Scientist: What is the starting design, and how does it sit on its target?

Colleague: It is a nanobody against a transthyretin-like family protein from Panagrolaimus.

Target sequence: MFGFSTAGLLSRTQSTAIRGSVICGGKRFGTVRLELWDKDRTDPDDLMMKPVKISYGDTFTLEGKENELTTIDPELRIIHNCGYENERCLKKSIVLISDEYVTDGPIPKKLFRAGTIDLRKMKSTDTKECN

Starting nanobody: QVQLVESGGGSVQAGGSLRLSCAASGNIYSIDVMGWFRQGPGKEREGVASINTRDGSTYYTDSVKGRFTISQDNAKNTIYLQMNSLKPEDTAMYFCAGRRGPGPGLYGPVLYDYWGRGTQVTVSS

Co-folded model of the target and the binder:
Amino acid sequence: MFGFSTAGLLSRTQSTAIRGSVICGGKRFGTVRLELWDKDRTDPDDLMMKPVKISYGDTFTLEGKENELTTIDPELRIIHNCGYENERCLKKSIVLISDEYVTDGPIPKKLFRAGTIDLRKMKSTDTKECN
Amino acid sequence: QVQLVESGGGSVQAGGSLRLSCAASGNIYSIDVMGWFRQGPGKEREGVASINTRDGSTYYTDSVKGRFTISQDNAKNTIYLQMNSLKPEDTAMYFCAGRRGPGPGLYGPVLYDYWGRGTQVTVSS
Repeated sequence: MFGFSTAGLLSRTQSTAIRGSVICGGKRFGTVRLELWDKDRTDPDDLMMKPVKISYGDTFTLEGKENELTTIDPELRIIHNCGYENERCLKKSIVLISDEYVTDGPIPKKLFRAGTIDLRKMKSTDTKECN
Repeated sequence: QVQLVESGGGSVQAGGSLRLSCAASGNIYSIDVMGWFRQGPGKEREGVASINTRDGSTYYTDSVKGRFTISQDNAKNTIYLQMNSLKPEDTAMYFCAGRRGPGPGLYGPVLYDYWGRGTQVTVSS
């Protein structure tokens, strides 16, 4: 039996959290942009949090949330140029966040510790952010 | 390695004010954000306010906006919570906490690495 408004019962806030660092093996300096998304979303209004920029080697801690009826499939998107510094377009690499790190509620109860993410060891795809 | 020590809790009547302090010591260079959490009877621990110790940006939970102010004194490695216009609903154990990694917003407790023992605030009607 529902004790909330109909909108609250048909829509639920879900959240997730991730900590790690990003490197580009063999490079000392550079920055990346970190974005937290529900899988397959592309509309900027669907971002789970405000994107952040970090330098290689910095620790990041991100928390994001989304209102969605079905369980979200969160992923970290890393926007970078690691290994592609001479190309016009930035690259995207993806870290999947498993369902066990999804909290049914606005406050995450589990933190995914992703460790050091080496962009040289990841697949990268083109973005539309080009020079 | 990091120790957080709260002070300034106590009992006040509704409408009153208190100022909490949290002094940090040890390997404080590992802390990018400090904040205050509270836990009332039968409730989960909730974030109250946070401050990025490097750039000074602050965040508050909605129920305290306009009444509470978080601030810092970096020379003393101390943060404060000025609590004005206190209500019985503010009665809770208040905890100081610290975390690595800056980020926007008032984050949940699982993301905090260091915790104080807490200080009790009691607001009577």

Numbering runs sequentially along each chain. All structures and effects on binding here are computed predictions, not measurements.

CDR3 makes most of the contact. Its Arg100, Tyr107, Gly108 and Leu111 lie along the target's Thr59 to Glu63, Pro104 meets target Val52, and Val110 rests against the target loop from Pro108 to Lys110. The binder's Asp113 forms a salt bridge with target Arg19, and its framework Glu44 with target Lys109.

Scientist: What does the first trial, P102I+Y107F, do?

Colleague: Predicted binding is much stronger. Binder Pro102 only grazes target Thr59 and Thr61, whereas Ile102 forms backbone hydrogen bonds with both. Phe107 gives up the tyrosine's hydrogen bond to target Thr61 and most of its packing. Proline has no backbone NH to donate, so replacing it plausibly allows strand-like pairing, though neither substitution is isolated. Both enter the running best.

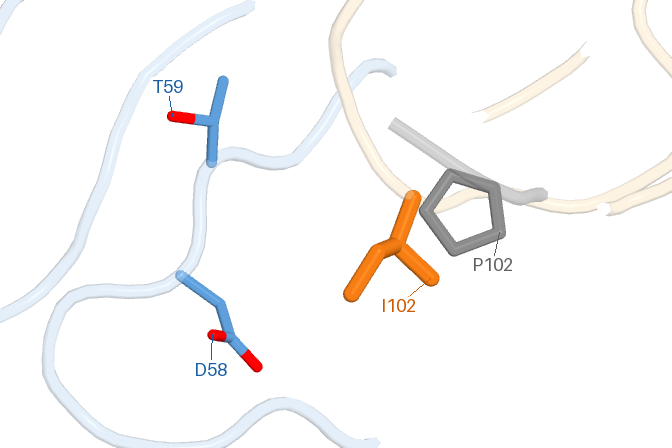
P102I near target Asp58 and Thr59, with the old side chain gray, the new one orange and target residues blue. These views use one predicted model apiece and draw its polar contacts as dashes; the discussion ignores those that don't recur across predictions.

Scientist: And R54G+G108D?

Colleague: The predicted effect is strongly negative. Originally, Arg54 in CDR2 brushes target Asp58, and Gly108 brushes target Glu63 and Ile107. The variant cannot be placed reliably, so I can only suggest that an aspartate beside Glu63 brings repulsion.

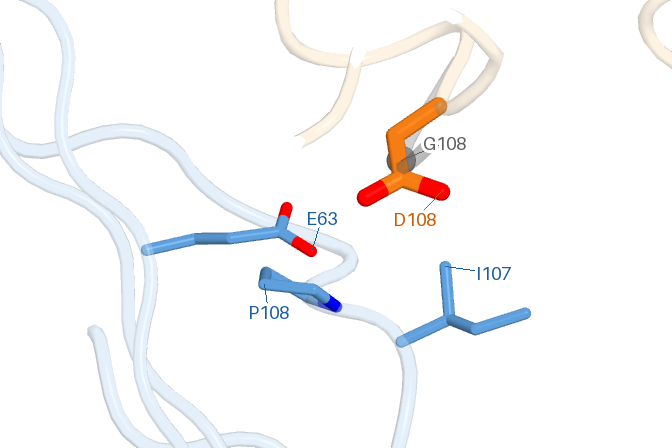
G108D with target Glu63, Ile107 and Pro108.

Scientist: How does P104S+L111F fare?

Colleague: It underperforms badly in silico. Ser104 loses the proline's contact with target Val52 and finds no stable replacement. Phe111 keeps the leucine's contacts and adds target Ala17 and Pro108. Either the lost packing or the ring's bulk could be costly.

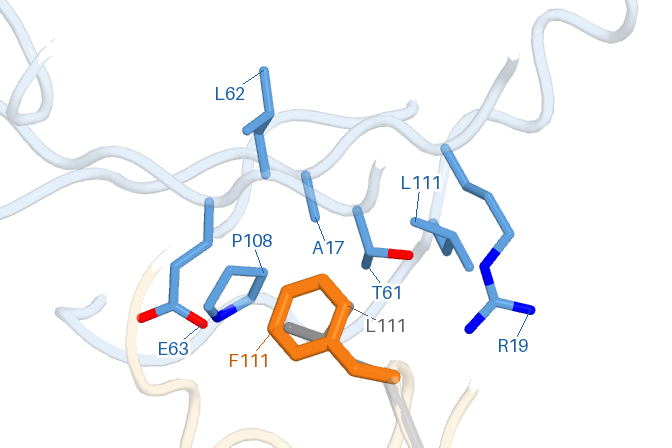
L111F among target Ala17, Arg19, Thr61, Glu63 and Pro108.

Scientist: What about G101H+F107K?

Colleague: That is expected to be a far weaker binder. His101 presses against target Arg19, Thr59 and Phe60, where glycine made little contact, while the binder's Arg100 loses backbone hydrogen bonds to Arg19 and Thr61. Lys107 replaces a lightly engaged ring with a positive charge near target Lys65. Crowding and repulsion may both contribute.

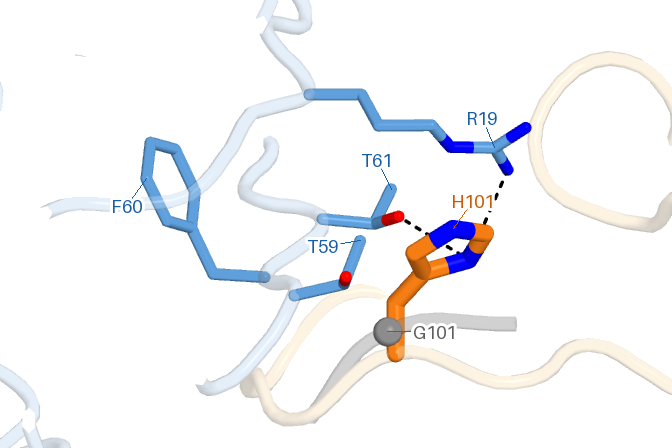
G101H beside target Arg19, Thr59, Phe60 and Thr61.

Scientist: Does G108R+V110Q change things?

Colleague: Predicted binding is much weaker, even though Arg108 gains a salt bridge with target Glu63. Gln110 loses the valine's packing against target Lys109 and Lys110. A compact hydrophobic group may suit those lysines' hydrocarbon stems better, although the long arginine could also be responsible.

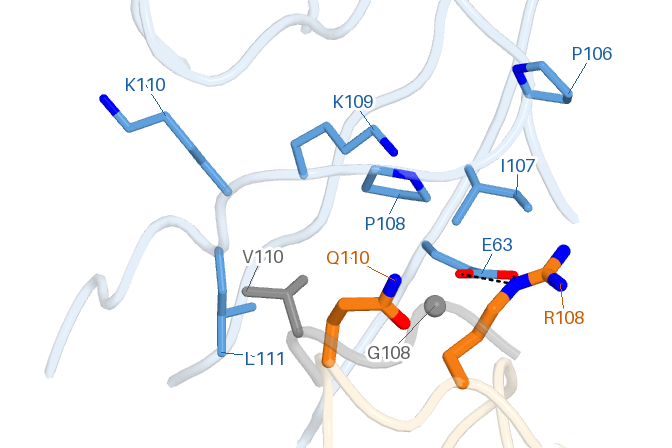
G108R and V110Q with target Glu63 and the loop from Pro106 to Leu111.

Scientist: What happens with R100I+G108T?

Colleague: The pair is predicted to be beneficial and joins the running best. Ile100 loses the arginine's hydrogen bond to target Thr59 but still lies against it, and keeps the backbone bonds to target Arg19 and Thr61. Thr108 turns the glycine's glancing contacts into a hydrogen bond with target Glu63 and packing against target Ile107. Its hydroxyl and methyl seem suited to that mixed surface, while Ile100 removes a positive charge near Arg19. Either could help.

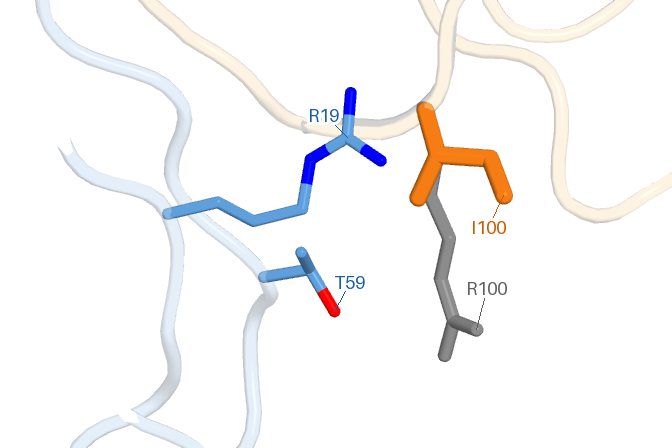
R100I beside target Arg19 and Thr59.

Scientist: How about R99D+G103H?

Colleague: It is predicted to be strongly deleterious. Asp99 trades the arginine's contact with target Thr61 for a salt bridge to target Arg19, and His103 leans on Thr61, which glycine hardly reached. Meanwhile, the binder's Ile100 and Ile102 lose backbone bonds to target Arg19 and Thr59, respectively. The new charge pair apparently cannot make up for that.

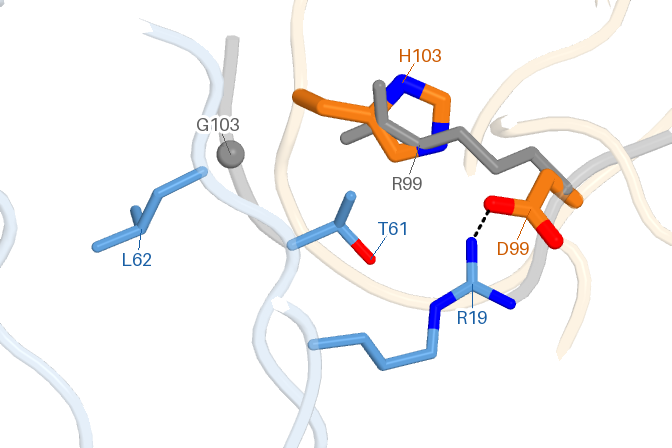
R99D and G103H with target Arg19, Thr61 and Leu62.

Scientist: And G103N+V110A?

Colleague: Again, the predicted effect is strongly negative. Asn103, like glycine, only skims target Thr61. Ala110 keeps contact with target Lys109 but loses Lys110, and the binder's Ile102 loses its backbone bond to Thr61. The loop may need glycine's flexibility at 103, valine's size at 110, or both.

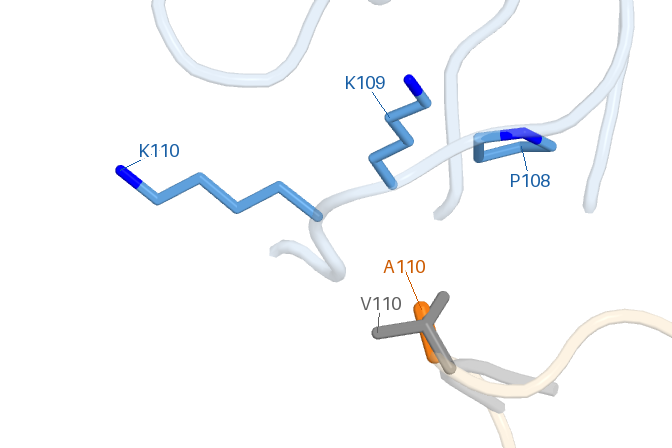
V110A beside target Pro108, Lys109 and Lys110.

Scientist: What does P104T+L106Y give?

Colleague: It outperforms in silico, and both substitutions are carried forward. Pro104, by now resting against target Leu62, becomes a threonine that hydrogen-bonds to the backbones of target Thr61 and Glu63. Binder Ile102 also gains contact with target Ile54. Neither leucine nor tyrosine at 106 engages the target consistently, so extended backbone pairing is the likelier explanation. Simply removing this proline is no guarantee, given the earlier serine variant.

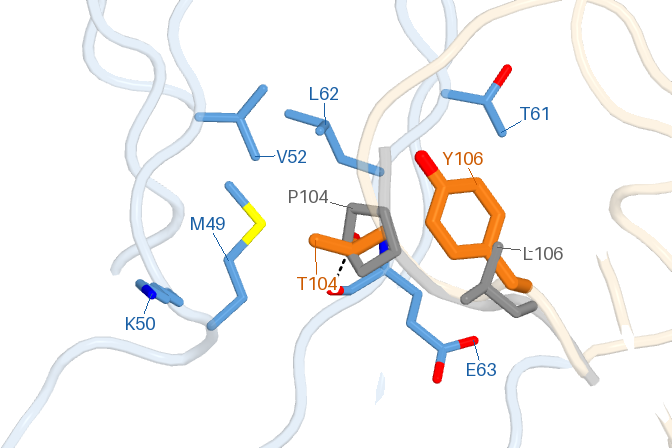
P104T and L106Y with target Val52, Thr61, Leu62 and Glu63.

Scientist: What comes of G101L+T104N?

Colleague: Predicted binding is far weaker. Asn104 retains the threonine's hydrogen bonds and adds packing against target Leu62 and Glu63. Leu101 makes no lasting contact where glycine lay close to the strand, and the binder loses bonds from Arg99 to target Thr61 and from Ile100 to target Arg19. As with histidine, bulk at 101 may disturb its neighbors.

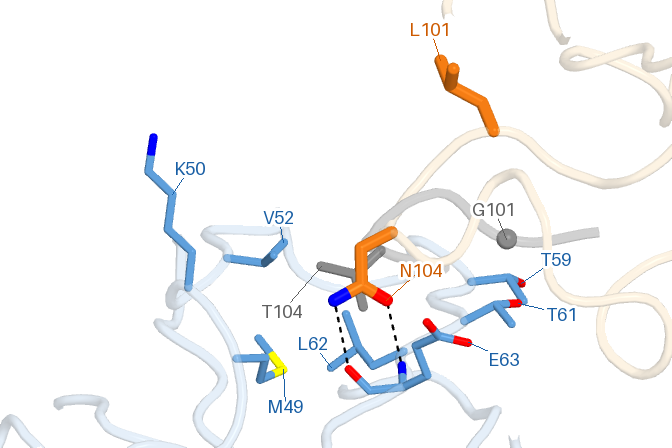
T104N and G101L with target Val52, Thr59, Thr61, Leu62 and Glu63.

Scientist: And R99H+D113W?

Colleague: This pair underperforms by a wide margin in silico. Trp113 lies against target Arg19 but forfeits the aspartate's salt bridges to Arg19 and target Arg113. His99 still touches target Thr61 without the arginine's hydrogen bond, and binder Ile100 loses its bond there too. The extra packing seems a poor exchange for these polar links.

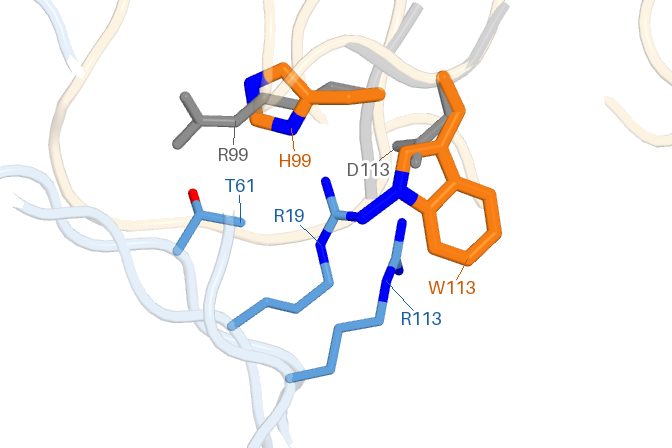
D113W and R99H with target Arg19, Thr61 and Arg113.

Scientist: How does G105E+L111V compare?

Colleague: It is expected to be a weaker binder. Val111 preserves the leucine's contacts with target Arg19, Thr61 and Leu111. Glu105 puts a negative charge against target Glu63, which glycine only brushed, and the binder's Thr104 loses both hydrogen bonds. Repulsion plausibly dislodges this stretch.

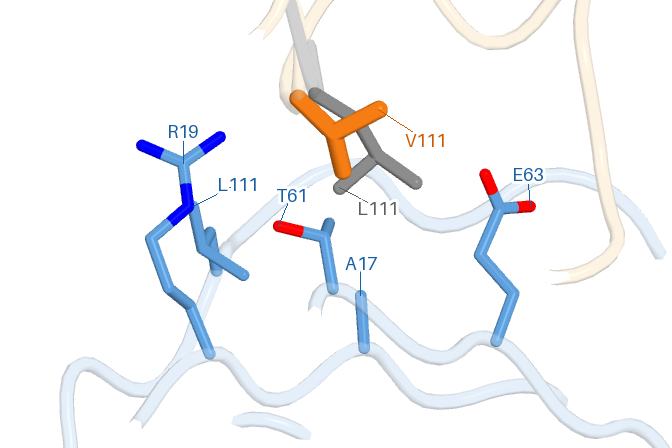
L111V among target Ala17, Arg19, Thr61, Glu63 and Leu111.

Scientist: What about D32Y+L111Y?

Colleague: The predicted effect is strongly negative, and the modelled placement is too uncertain for contacts to explain it. Beforehand, Asp32 in CDR1 just reaches target Thr59, while the binder's Leu111 nestles against the target's Thr61 and Leu111. Both variants with a ring at 111 fare poorly, hinting at limited room, but each carries another substitution.

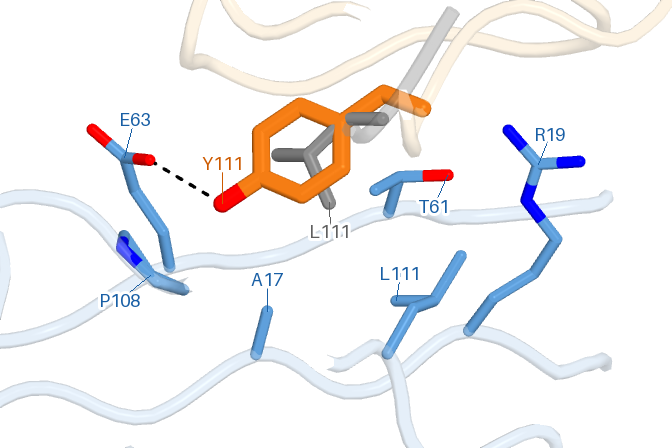
L111Y among target Ala17, Arg19, Thr61, Pro108 and Leu111.

Scientist: And R99A+I102A?

Colleague: It is predicted to be deleterious. Ala99 loses the arginine's hydrogen bond and packing with target Thr61. Ala102 keeps the backbone bond to Thr61 but loses the one to target Thr59, along with the isoleucine's contact with target Ile54. These side chains may help hold the backbone in place.

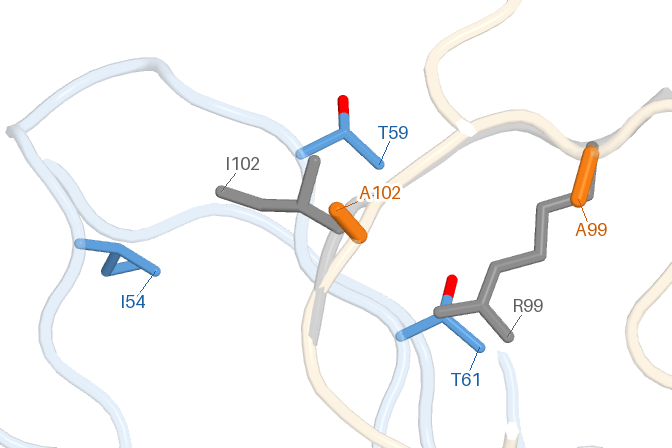
I102A and R99A with target Ile54, Thr59 and Thr61.

Scientist: What does I100L+I102E do?

Colleague: It is predicted to be roughly neutral, so the running best stands. Leu100 reproduces the isoleucine's contacts. Glu102 keeps the backbone bond to target Thr61, but loses the links to target Ile54 and Thr59 and approaches the like charge of target Asp58. The contacts don't explain why this is tolerated.

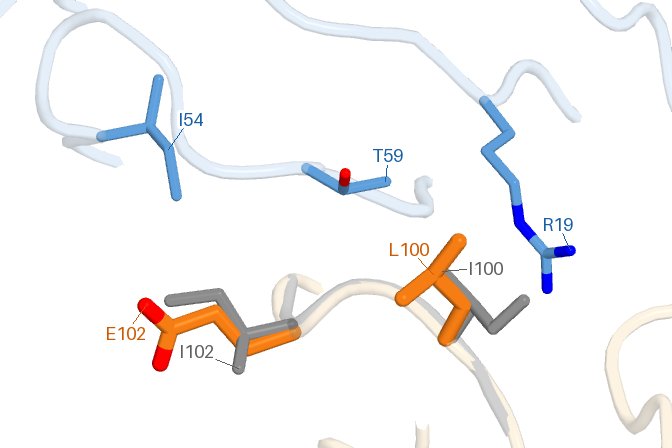
I102E and I100L with target Arg19, Ile54 and Thr59.

Scientist: Which design is best overall?

Colleague: The one carrying R100I+P102I+P104T+L106Y+Y107F+G108T. It has a confidently modelled interface and far stronger predicted binding than the start.

Final nanobody: QVQLVESGGGSVQAGGSLRLSCAASGNIYSIDVMGWFRQGPGKEREGVASINTRDGSTYYTDSVKGRFTISQDNAKNTIYLQMNSLKPEDTAMYFCAGRIGIGTGYFTPVLYDYWGRGTQVTVSS

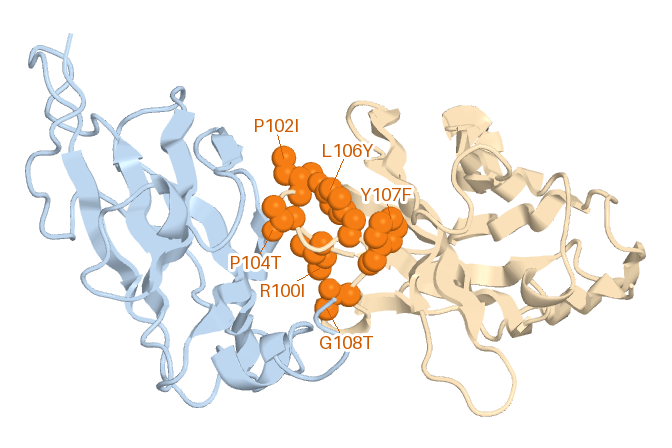
The whole final complex, with the target pale blue, the binder pale orange and side chains differing from the start as orange spheres.

Scientist: So what does this target want from a binder?

Colleague: The predictions favor a CDR3 that pairs its backbone with the target's Thr59 to Glu63, centered on Thr61, and also bonds to target Arg19. On the binder, that means arginine at 99, an aliphatic residue at 100, and isoleucine at 102, though glutamate appears tolerated there. Threonines at 104 and 108 bond to target Glu63, Val110 meets target Lys109, Leu111 covers Thr61, and Asp113 pairs with the target's Arg19 and Arg113.

The predictions disfavor prolines in the pairing stretch, replacing the glycines at 101 and 103, acids near target Glu63, a positive charge near target Lys65, and rings at binder position 111. Because the substitutions come in pairs, each preference is an inference, but added packing or a new salt bridge repeatedly fails to pay when backbone hydrogen bonds are lost.